# Redesigning a nanobody against an archaeal DUF504 protein

A phenylalanine sat on a loop of the target, flanked by an arginine and a lysine, with an aspartate close by. The target was a DUF504 domain-containing protein from a Candidatus Woesearchaeota archaeon, and the binder was a nanobody. All structures and binding effects described here were computed, not measured, and remain predictions however plausible they seem.

Target sequence: METIVELMNKIKWKEEDKSKFKIAYLDRFKDELQEIKFLDIKEINKFSMIIAMDFGDVEIPLHRIRKVYRDNVCIWKRD

Starting nanobody: QVQLQESGGGLVQAGGSLRLSCAASGNTSGIGGMGWYRQAPGKEREFVAAIYSGGDTFYADSVKGRFTISRDNAKNTVYLQMNSLKPEDTAVYYCASNNYDYWGQGTQVTVSS

Co-folded model of the target and the binder:
């Protein structure tokens, strides 16, 4: 299975329609994985990503990502 | 790096009030939310309350109506106002951010009968 960094960069540079993709990550305060649209990601760094939220930018470590979806089908996951 | 520091714990009689503070320092940009967990002796750490920078709040059922969480974004500080305290609220209270693995050191709250 490719790494999350490899997959995220593949989506960023090679996909024509990025609107098909969603990312699911762990938030410590919530019981369910939090889903975001790939297009809400402003920046992908070595160890984290910056996500645009209504209230401002939030930094999420990449190790918190648990699933990636394309058209609501899970294409990448880890525990 | 982010450092979280709790304060405001102490001994209080049942029915009383305490206000906890958690100040974040270091590279605090990118924190989306802050909140509180607590751990009583012999029990697992449990969620208490959280507030996000946008103002959304979340509470455990056991504290709704009695505890109020608030945030001062200019100071990177969250507050937990604990009213109508019960002996069951006795625990070490830990501050946390929503996105990082950091914990505070904890502050003891003891509610006597």
């Amino acid at each position: 299975m490719e790494t999350i960094v490899e997959l995220m960069n593949k989506i960023k540079w090679k996909e024509e329609d990025k609107s098909k993709f969603k990312i699911a990550y762990l938030d410590r305060f919530k019981d369910e994985l939090q889903e975001i649209k790939f297009l809400d990601i402003k920046e992908i760094n070595k160890f984290s990503m910056i996500i645009a939220m209504d209230f401002g930018d939030v930094e999420i470590p990449l190790h918190r990502i648990r699933k990636v979806y394309r058209d609501n089908v899970c294409i990448w996951k880890r525990d | 790096q982010v450092q979280l520091q709790e304060s405001g714990g102490g001994l209080v009689q049942a029915g009383g009030s305490l206000r906890l503070s958690c100040a974040a320092s270091g590279n605090t940009s990118g924190i989306g939310g802050m909140g509180w967990y607590r751990q009583a002796p012999g029990k697992e750490r449990e969620f208490v309350a959280a507030i996000y920078s946008g103002g959304d709040t979340f509470y455990a059922d056991s504290v709704k109506g009695r505890f109020t969480i608030s945030r001062d974004n200019a100071k990177n500080t969250v507050y937990l106002q604990m009213n109508s305290l019960k002996p069951e609220d006795t625990a070490v209270y830990y501050c946390a951010s929503n996105n990082y693995d950091y914990w505070g050191q904890g502050t003891q709250v003891t509610v006597s009968s």

Residues are numbered sequentially along each chain, not by an antibody scheme. In the starting model, the binder's Tyr37, Phe47, Ala50, Tyr52 and Asn98 surrounded that phenylalanine, target Phe29. The binder's third recognition loop, CDR3, also reached target Arg28, Glu59, Pro61 and Arg64. Each design made one swap in the running best, initially this starting nanobody.

## Design 1: position 32 in CDR1

Arginine in place of Gly32 made the binder worse at binding the target, according to the prediction. The glycine had only grazed target Phe55 and Val58, and with arginine no reliable pose emerged. A long, charged side chain may have been hard to accommodate beside these nonpolar residues. Glycine stayed.

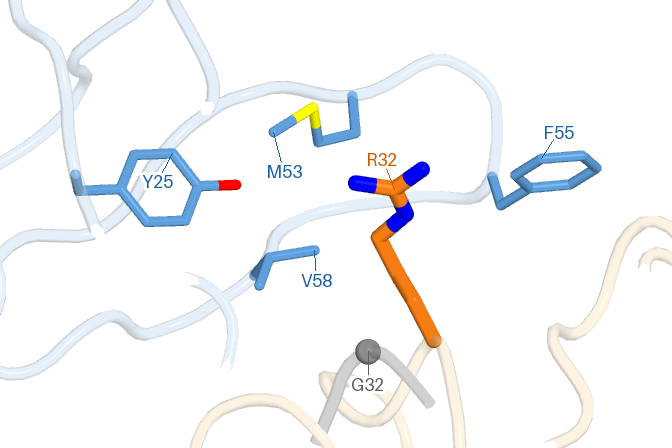
Arginine in place of Gly32 near target Tyr25, Met53, Phe55 and Val58, with the old side chain gray, the new one orange and target residues blue. Each close-up shows one of several predicted models, with close polar atoms joined by dashes; only those that persist from model to model count as bonds in the text.

## Design 2: position 58 in CDR2

Applied to this binder, leucine in place of Phe58 was predicted to benefit binding. The phenylalanine had rested against target Lys30, whereas leucine reached both Lys30 and Phe29. The smaller, branched side chain probably fitted the edge of the target loop more closely. This design became the running best.

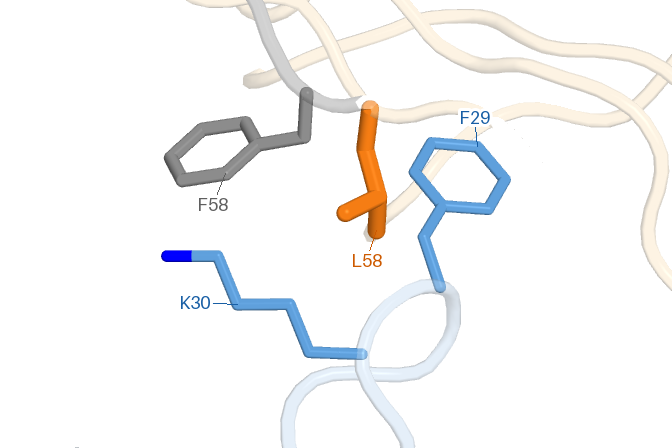
Leucine in place of Phe58, with target Phe29 and Lys30.

## Design 3: position 52 in CDR2

The binder carrying leucine in place of Tyr52 fell far short of the running best in predicted binding. Tyrosine had hydrogen-bonded to target Asp27 while lying against Asp27, Phe29 and Lys30. Leucine offered neither a hydroxyl nor a flat ring, which may explain why the variant could not be placed with confidence. The swap was dropped.

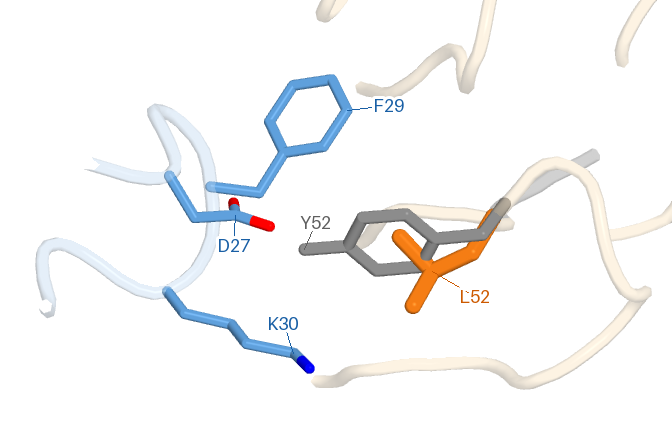
Leucine in place of Tyr52, overlaid on the earlier pose beside target Asp27, Phe29 and Lys30.

## Design 4: position 100 in CDR3

Predicted affinity stayed about the same with threonine in place of Tyr100. Tyrosine's contacts with target Glu59 and Pro61 disappeared, including its hydrogen bond to Glu59. Threonine kept the backbone hydrogen bond to target Arg28, added a side-chain bond to it, and bonded through its backbone to target Arg64.

Elsewhere, binder Ala96 met target Arg28 and Phe29, and binder Asp101 bonded to target His63, while binder Asn98 lost its bond to target Asp27. Gains and losses apparently balanced, and Tyr100 remained.

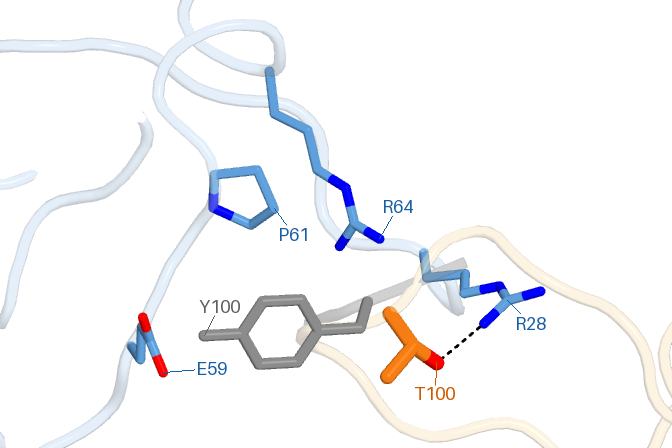
Threonine in place of Tyr100, with target Arg28, Glu59, Pro61 and Arg64.

## Design 5: position 99 in CDR3

Tyrosine in place of Asn99 made the modelled binding far stronger. In the running best, asparagine had packed only against target Ile60. Tyrosine spread across target Tyr25, Asp27, Val58 and Ile60, and its backbone hydrogen-bonded to target Arg64. Next door, binder Asn98 gained hydrogen bonds with target Arg28.

The ring probably filled a largely nonpolar patch that asparagine was too small to cover. This design, carrying Leu58 and Tyr99, became the running best.

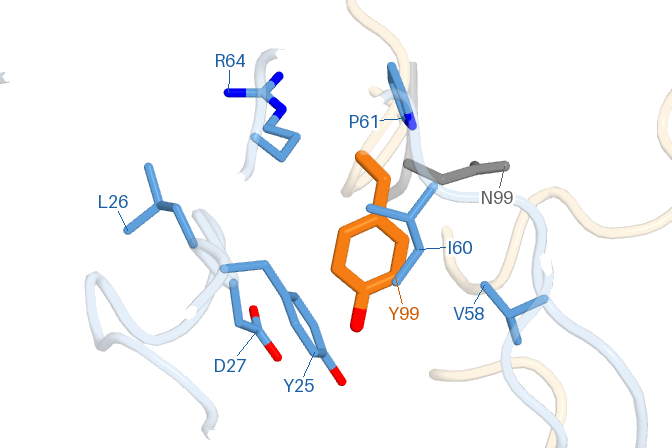
Tyrosine in place of Asn99, with target Tyr25, Leu26, Asp27, Val58, Ile60, Pro61 and Arg64.

## Design 6: position 50 in CDR2

Tyrosine in place of Ala50 was predicted to be highly detrimental to binding. Alanine's methyl group had touched target Phe29, and the variant yielded no dependable pose. A large ring here probably occupied the space that Phe29 needed. Alanine was kept.

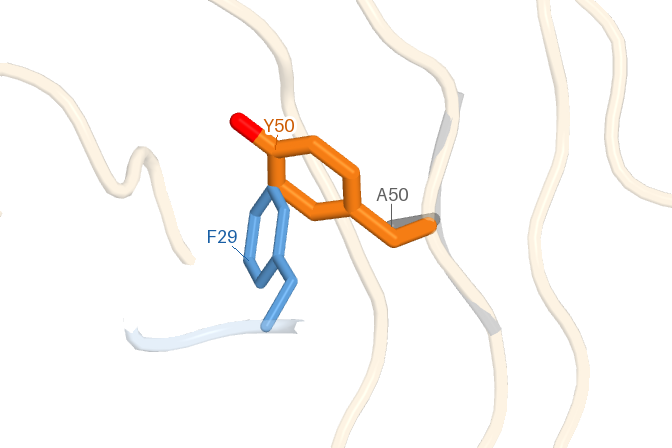
Tyrosine in place of Ala50, overlaid on the earlier pose beside target Phe29.

## Design 7: position 52 in CDR2

With glycine in place of Tyr52, the binder greatly underperformed the running best in the calculation. Removing the side chain removed both the partner for target Asp27 and the surface against target Phe29 and Lys30. As with leucine, the pose became uncertain, and tyrosine stayed.

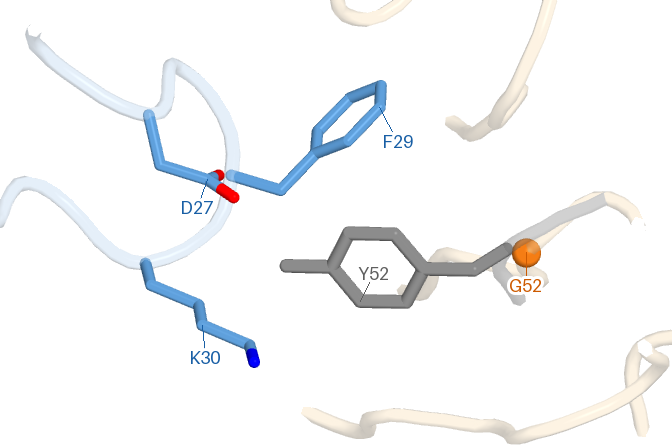
Glycine in place of Tyr52, with target Asp27, Phe29 and Lys30.

## Design 8: position 98 in CDR3

Predicted affinity dropped sharply with methionine in place of Asn98. Asparagine had hydrogen-bonded to target Asp27 and Arg28 while touching Phe29. Methionine lay against Asp27 and Phe29 but made none of those bonds, and binder Tyr52 lost its packing on target Phe29 and Lys30. The short amide seemed to hold the target loop in a way that a longer, nonpolar chain could not. The swap was discarded.

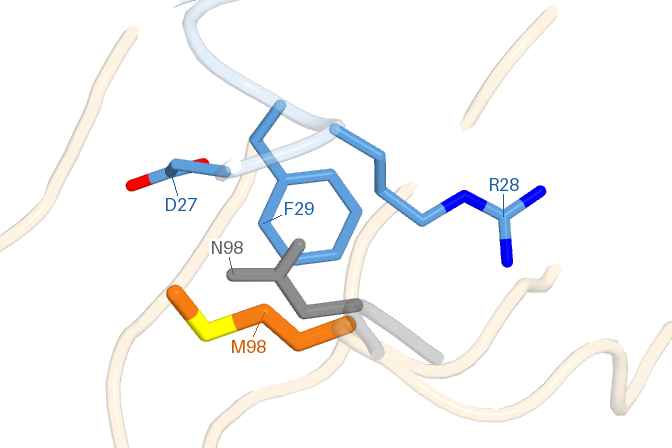
Methionine in place of Asn98, with target Asp27, Arg28 and Phe29.

## Design 9: position 100 in CDR3

Phenylalanine in place of Tyr100 made little difference to predicted binding. The ring still lay against target Glu59 and Pro61, and the backbone still bonded to target Arg28. Only the hydrogen bond to Glu59 was lost, so that bond appeared dispensable, in agreement with the threonine result. The running best was unchanged.

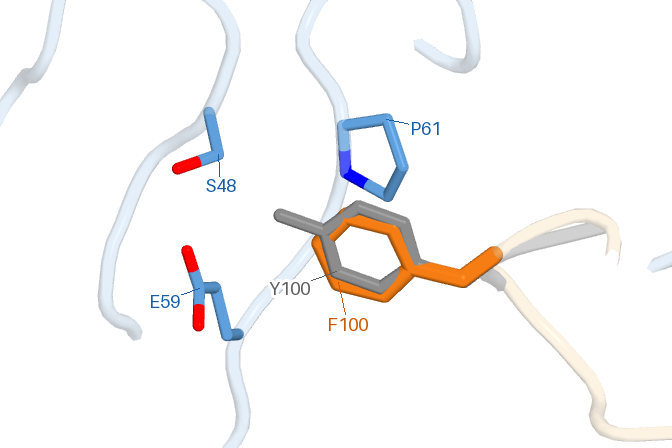
Phenylalanine in place of Tyr100, with target Ser48, Glu59 and Pro61.

## Design 10: position 54 in CDR2

Applied to the running best, arginine in place of Gly54 was predicted to harm binding. Glycine had scarcely reached target Phe55; arginine packed against it and formed a salt bridge with target Asp54. Binder Tyr102 also gained a backbone bond to target Arg28, but binder Asn98 lost its bonds to that residue. A peripheral salt bridge may have been poor compensation for disturbing the center of the interface. Glycine remained.

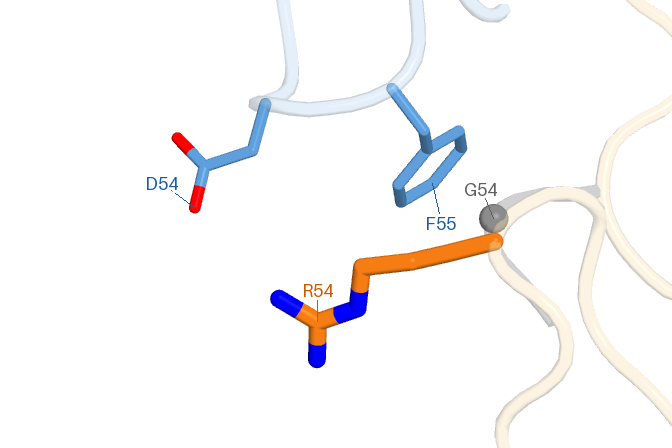
Arginine in place of Gly54, with target Asp54 and Phe55.

## Design 11: position 99 in CDR3

The binder carrying phenylalanine in place of Tyr99 underperformed the running best in predicted binding. It retained the packing on target Tyr25, Asp27, Val58 and Ile60 and the backbone bond to target Arg64. The hydroxyl seemed to matter, but the contacts did not reveal why. Tyrosine was retained.

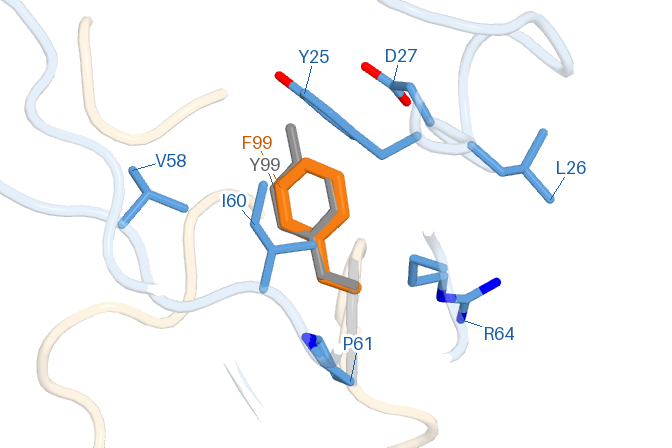
Phenylalanine in place of Tyr99, with target Tyr25, Leu26, Asp27, Val58, Ile60, Pro61 and Arg64.

## Design 12: position 32 in CDR1

Computed affinity fell steeply with serine in place of Gly32. Serine pressed against target Phe55 and Val58, which glycine had only brushed, so lost contacts did not explain the result. Since arginine had also fared poorly, this position may have needed glycine's lack of a side chain or its backbone freedom. Glycine again stayed.

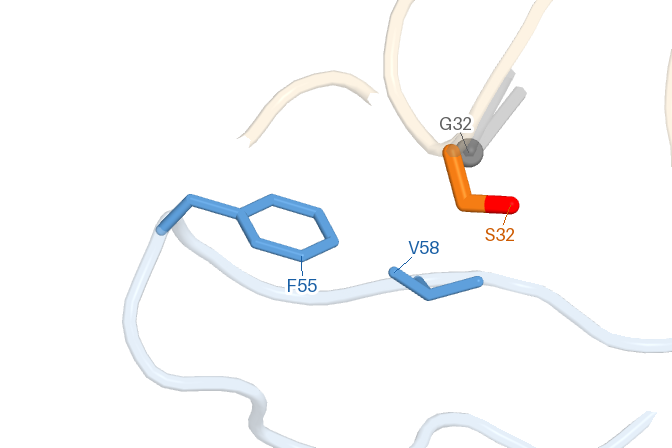
Serine in place of Gly32, with target Phe55 and Val58.

## Design 13: position 34 in CDR1

Glutamine in place of Met34 left the expected binding essentially unchanged. Both side chains made only marginal contact with target Phe29, so the added polarity probably had little bearing on the interface. The swap was not carried forward.

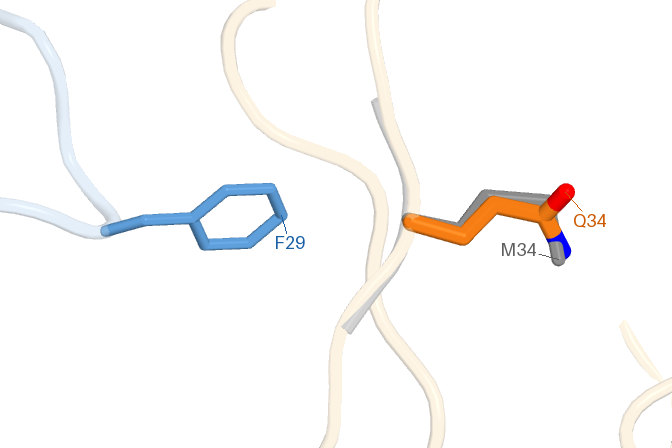
Glutamine in place of Met34, with target Phe29.

## Design 14: position 52 in CDR2

Asparagine in place of Tyr52 was predicted to be very damaging to binding, and it gave no trustworthy pose. An amide can donate a hydrogen bond, but this one was probably too short to reproduce tyrosine's reach to target Asp27 or its coverage of Phe29 and Lys30. Taken with leucine and glycine, the result suggested a need for tyrosine's ring, its hydroxyl or both. Tyr52 was kept.

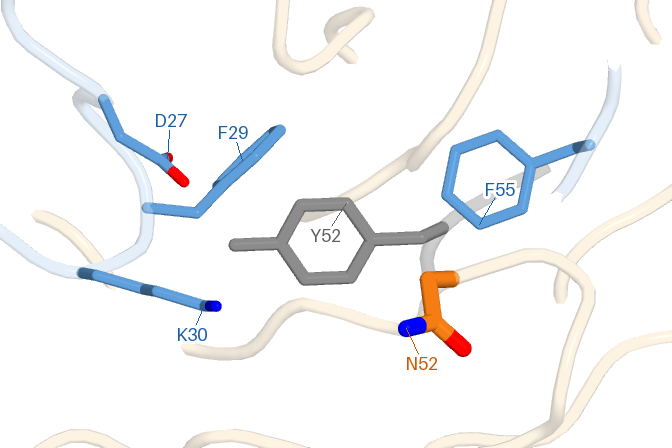
Asparagine in place of Tyr52, with target Asp27, Phe29, Lys30 and Phe55.

## Design 15: position 97 in CDR3

The design with asparagine in place of Ser97 trailed the running best by a wide margin in predicted binding. Its own backbone bond to target Arg28 survived, but the neighboring binder Asn98 lost its hydrogen bonds to target Asp27 and Arg28. The larger side chain probably shifted this stretch of CDR3. Serine remained.

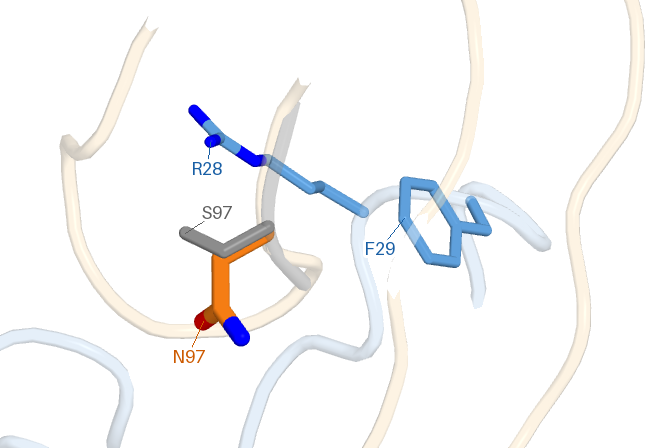
Asparagine in place of Ser97, with target Arg28 and Phe29.

## Design 16: position 30 in CDR1

Predicted affinity held roughly steady with arginine in place of Gly30. The backbone-to-backbone hydrogen bond with target Glu59 persisted, and arginine added packing against target Ile50, Asp57, Val58 and Glu59. No salt bridge formed, and the cost of ordering a flexible side chain may have offset the extra contact. The swap was not adopted.

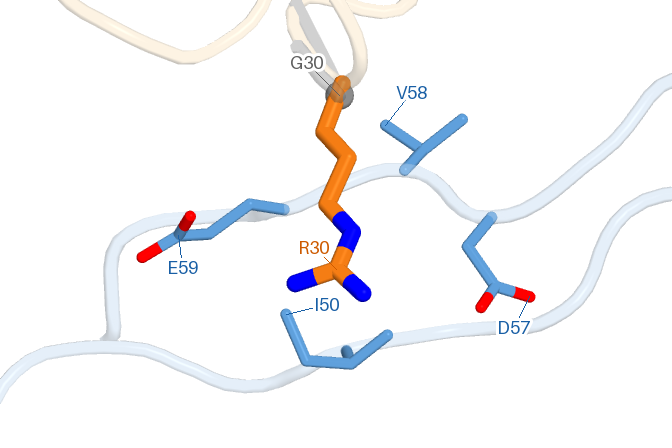
Arginine in place of Gly30, with target Ile50, Asp57, Val58 and Glu59.

## Design 17: position 100 in CDR3

Arginine in place of Tyr100 made the predicted binding far weaker. It lay against target Glu59 and formed a salt bridge with it, but gave up the contact with target Pro61 and the backbone bond to target Arg28. The surrounding bonds rearranged: binder Asn98 switched its backbone bond from target Arg28 to Arg64, binder Tyr99 traded its bond to Arg64 for one to target Tyr25, and binder Asp101 bonded to target His63.

Threonine and phenylalanine, both tolerated here, had preserved this position's backbone bond to Arg28. Its loss, perhaps encouraged by a positive charge near the target's arginines, was a plausible cause. Tyrosine stayed.

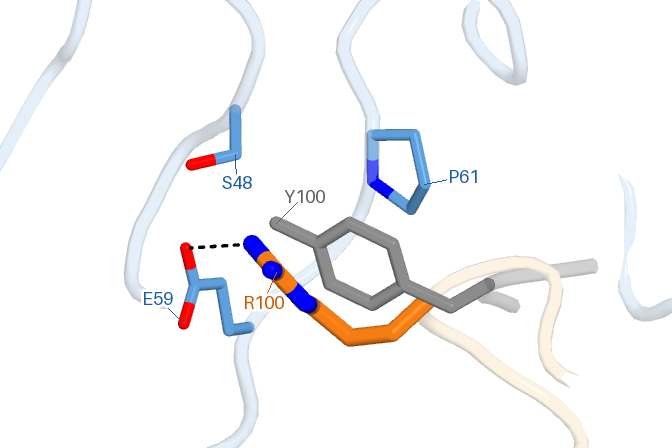
Arginine in place of Tyr100, with target Ser48, Glu59 and Pro61.

## Design 18: position 33 in CDR1

Applied to this binder, tryptophan in place of Gly33 was predicted to impair binding severely. Glycine had sat just within reach of target Phe29, and with tryptophan the model found no convincing pose. The bulky indole probably crowded the space around the target loop. The swap was rejected.

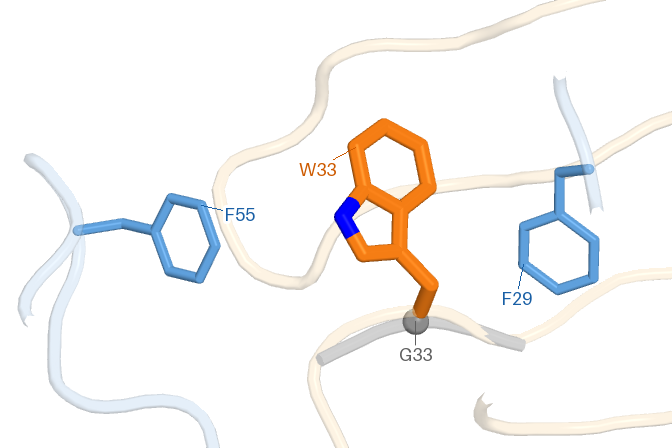
Tryptophan in place of Gly33, overlaid on the earlier pose beside target Phe29 and Phe55.

## The resulting nanobody

Design 5 was the overall best, with leucine in place of Phe58 and tyrosine in place of Asn99. Its predicted binding was far better than that of the starting nanobody, and its interface was modelled with confidence.

Final sequence: QVQLQESGGGLVQAGGSLRLSCAASGNTSGIGGMGWYRQAPGKEREFVAAIYSGGDTLYADSVKGRFTISRDNAKNTVYLQMNSLKPEDTAVYYCASNYYDYWGQGTQVTVSS

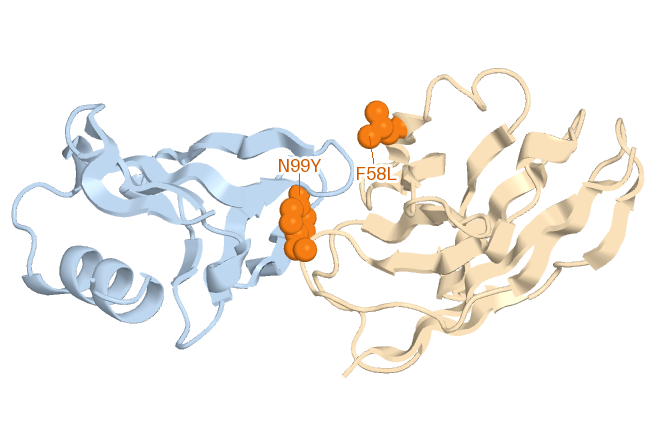
The whole final complex, with the target pale blue, the binder pale orange and the side chains that differ from the start shown as orange spheres.

## What this target wanted from a binder

The predictions favored a close, uncrowded fit around target Phe29. Binder Tyr37, Phe47 and Trp103, never varied, supplied framework contacts with Phe29 or Arg28. Around them, the preferred side chains were a small alanine at binder position 50, leucine at 58, and tyrosine at 52 to cover the loop and bond to target Asp27.

In CDR3, the predictions favored serine at 97 and asparagine at 98 for the hydrogen bonds to target Asp27 and Arg28, with binder Asp101 forming a salt bridge to Arg28 in the final model. Position 99 did best with tyrosine across target Tyr25, Val58 and Ile60. Position 100 accepted tyrosine, phenylalanine or threonine, and positions 30 and 34 tolerated the swaps tried.

The predictions disfavored bulk at binder positions 33 and 50, either replacement of Gly32, and arginine at 54 or 100. Added salt bridges brought no advantage when they came with the loss of hydrogen bonds to target Arg28.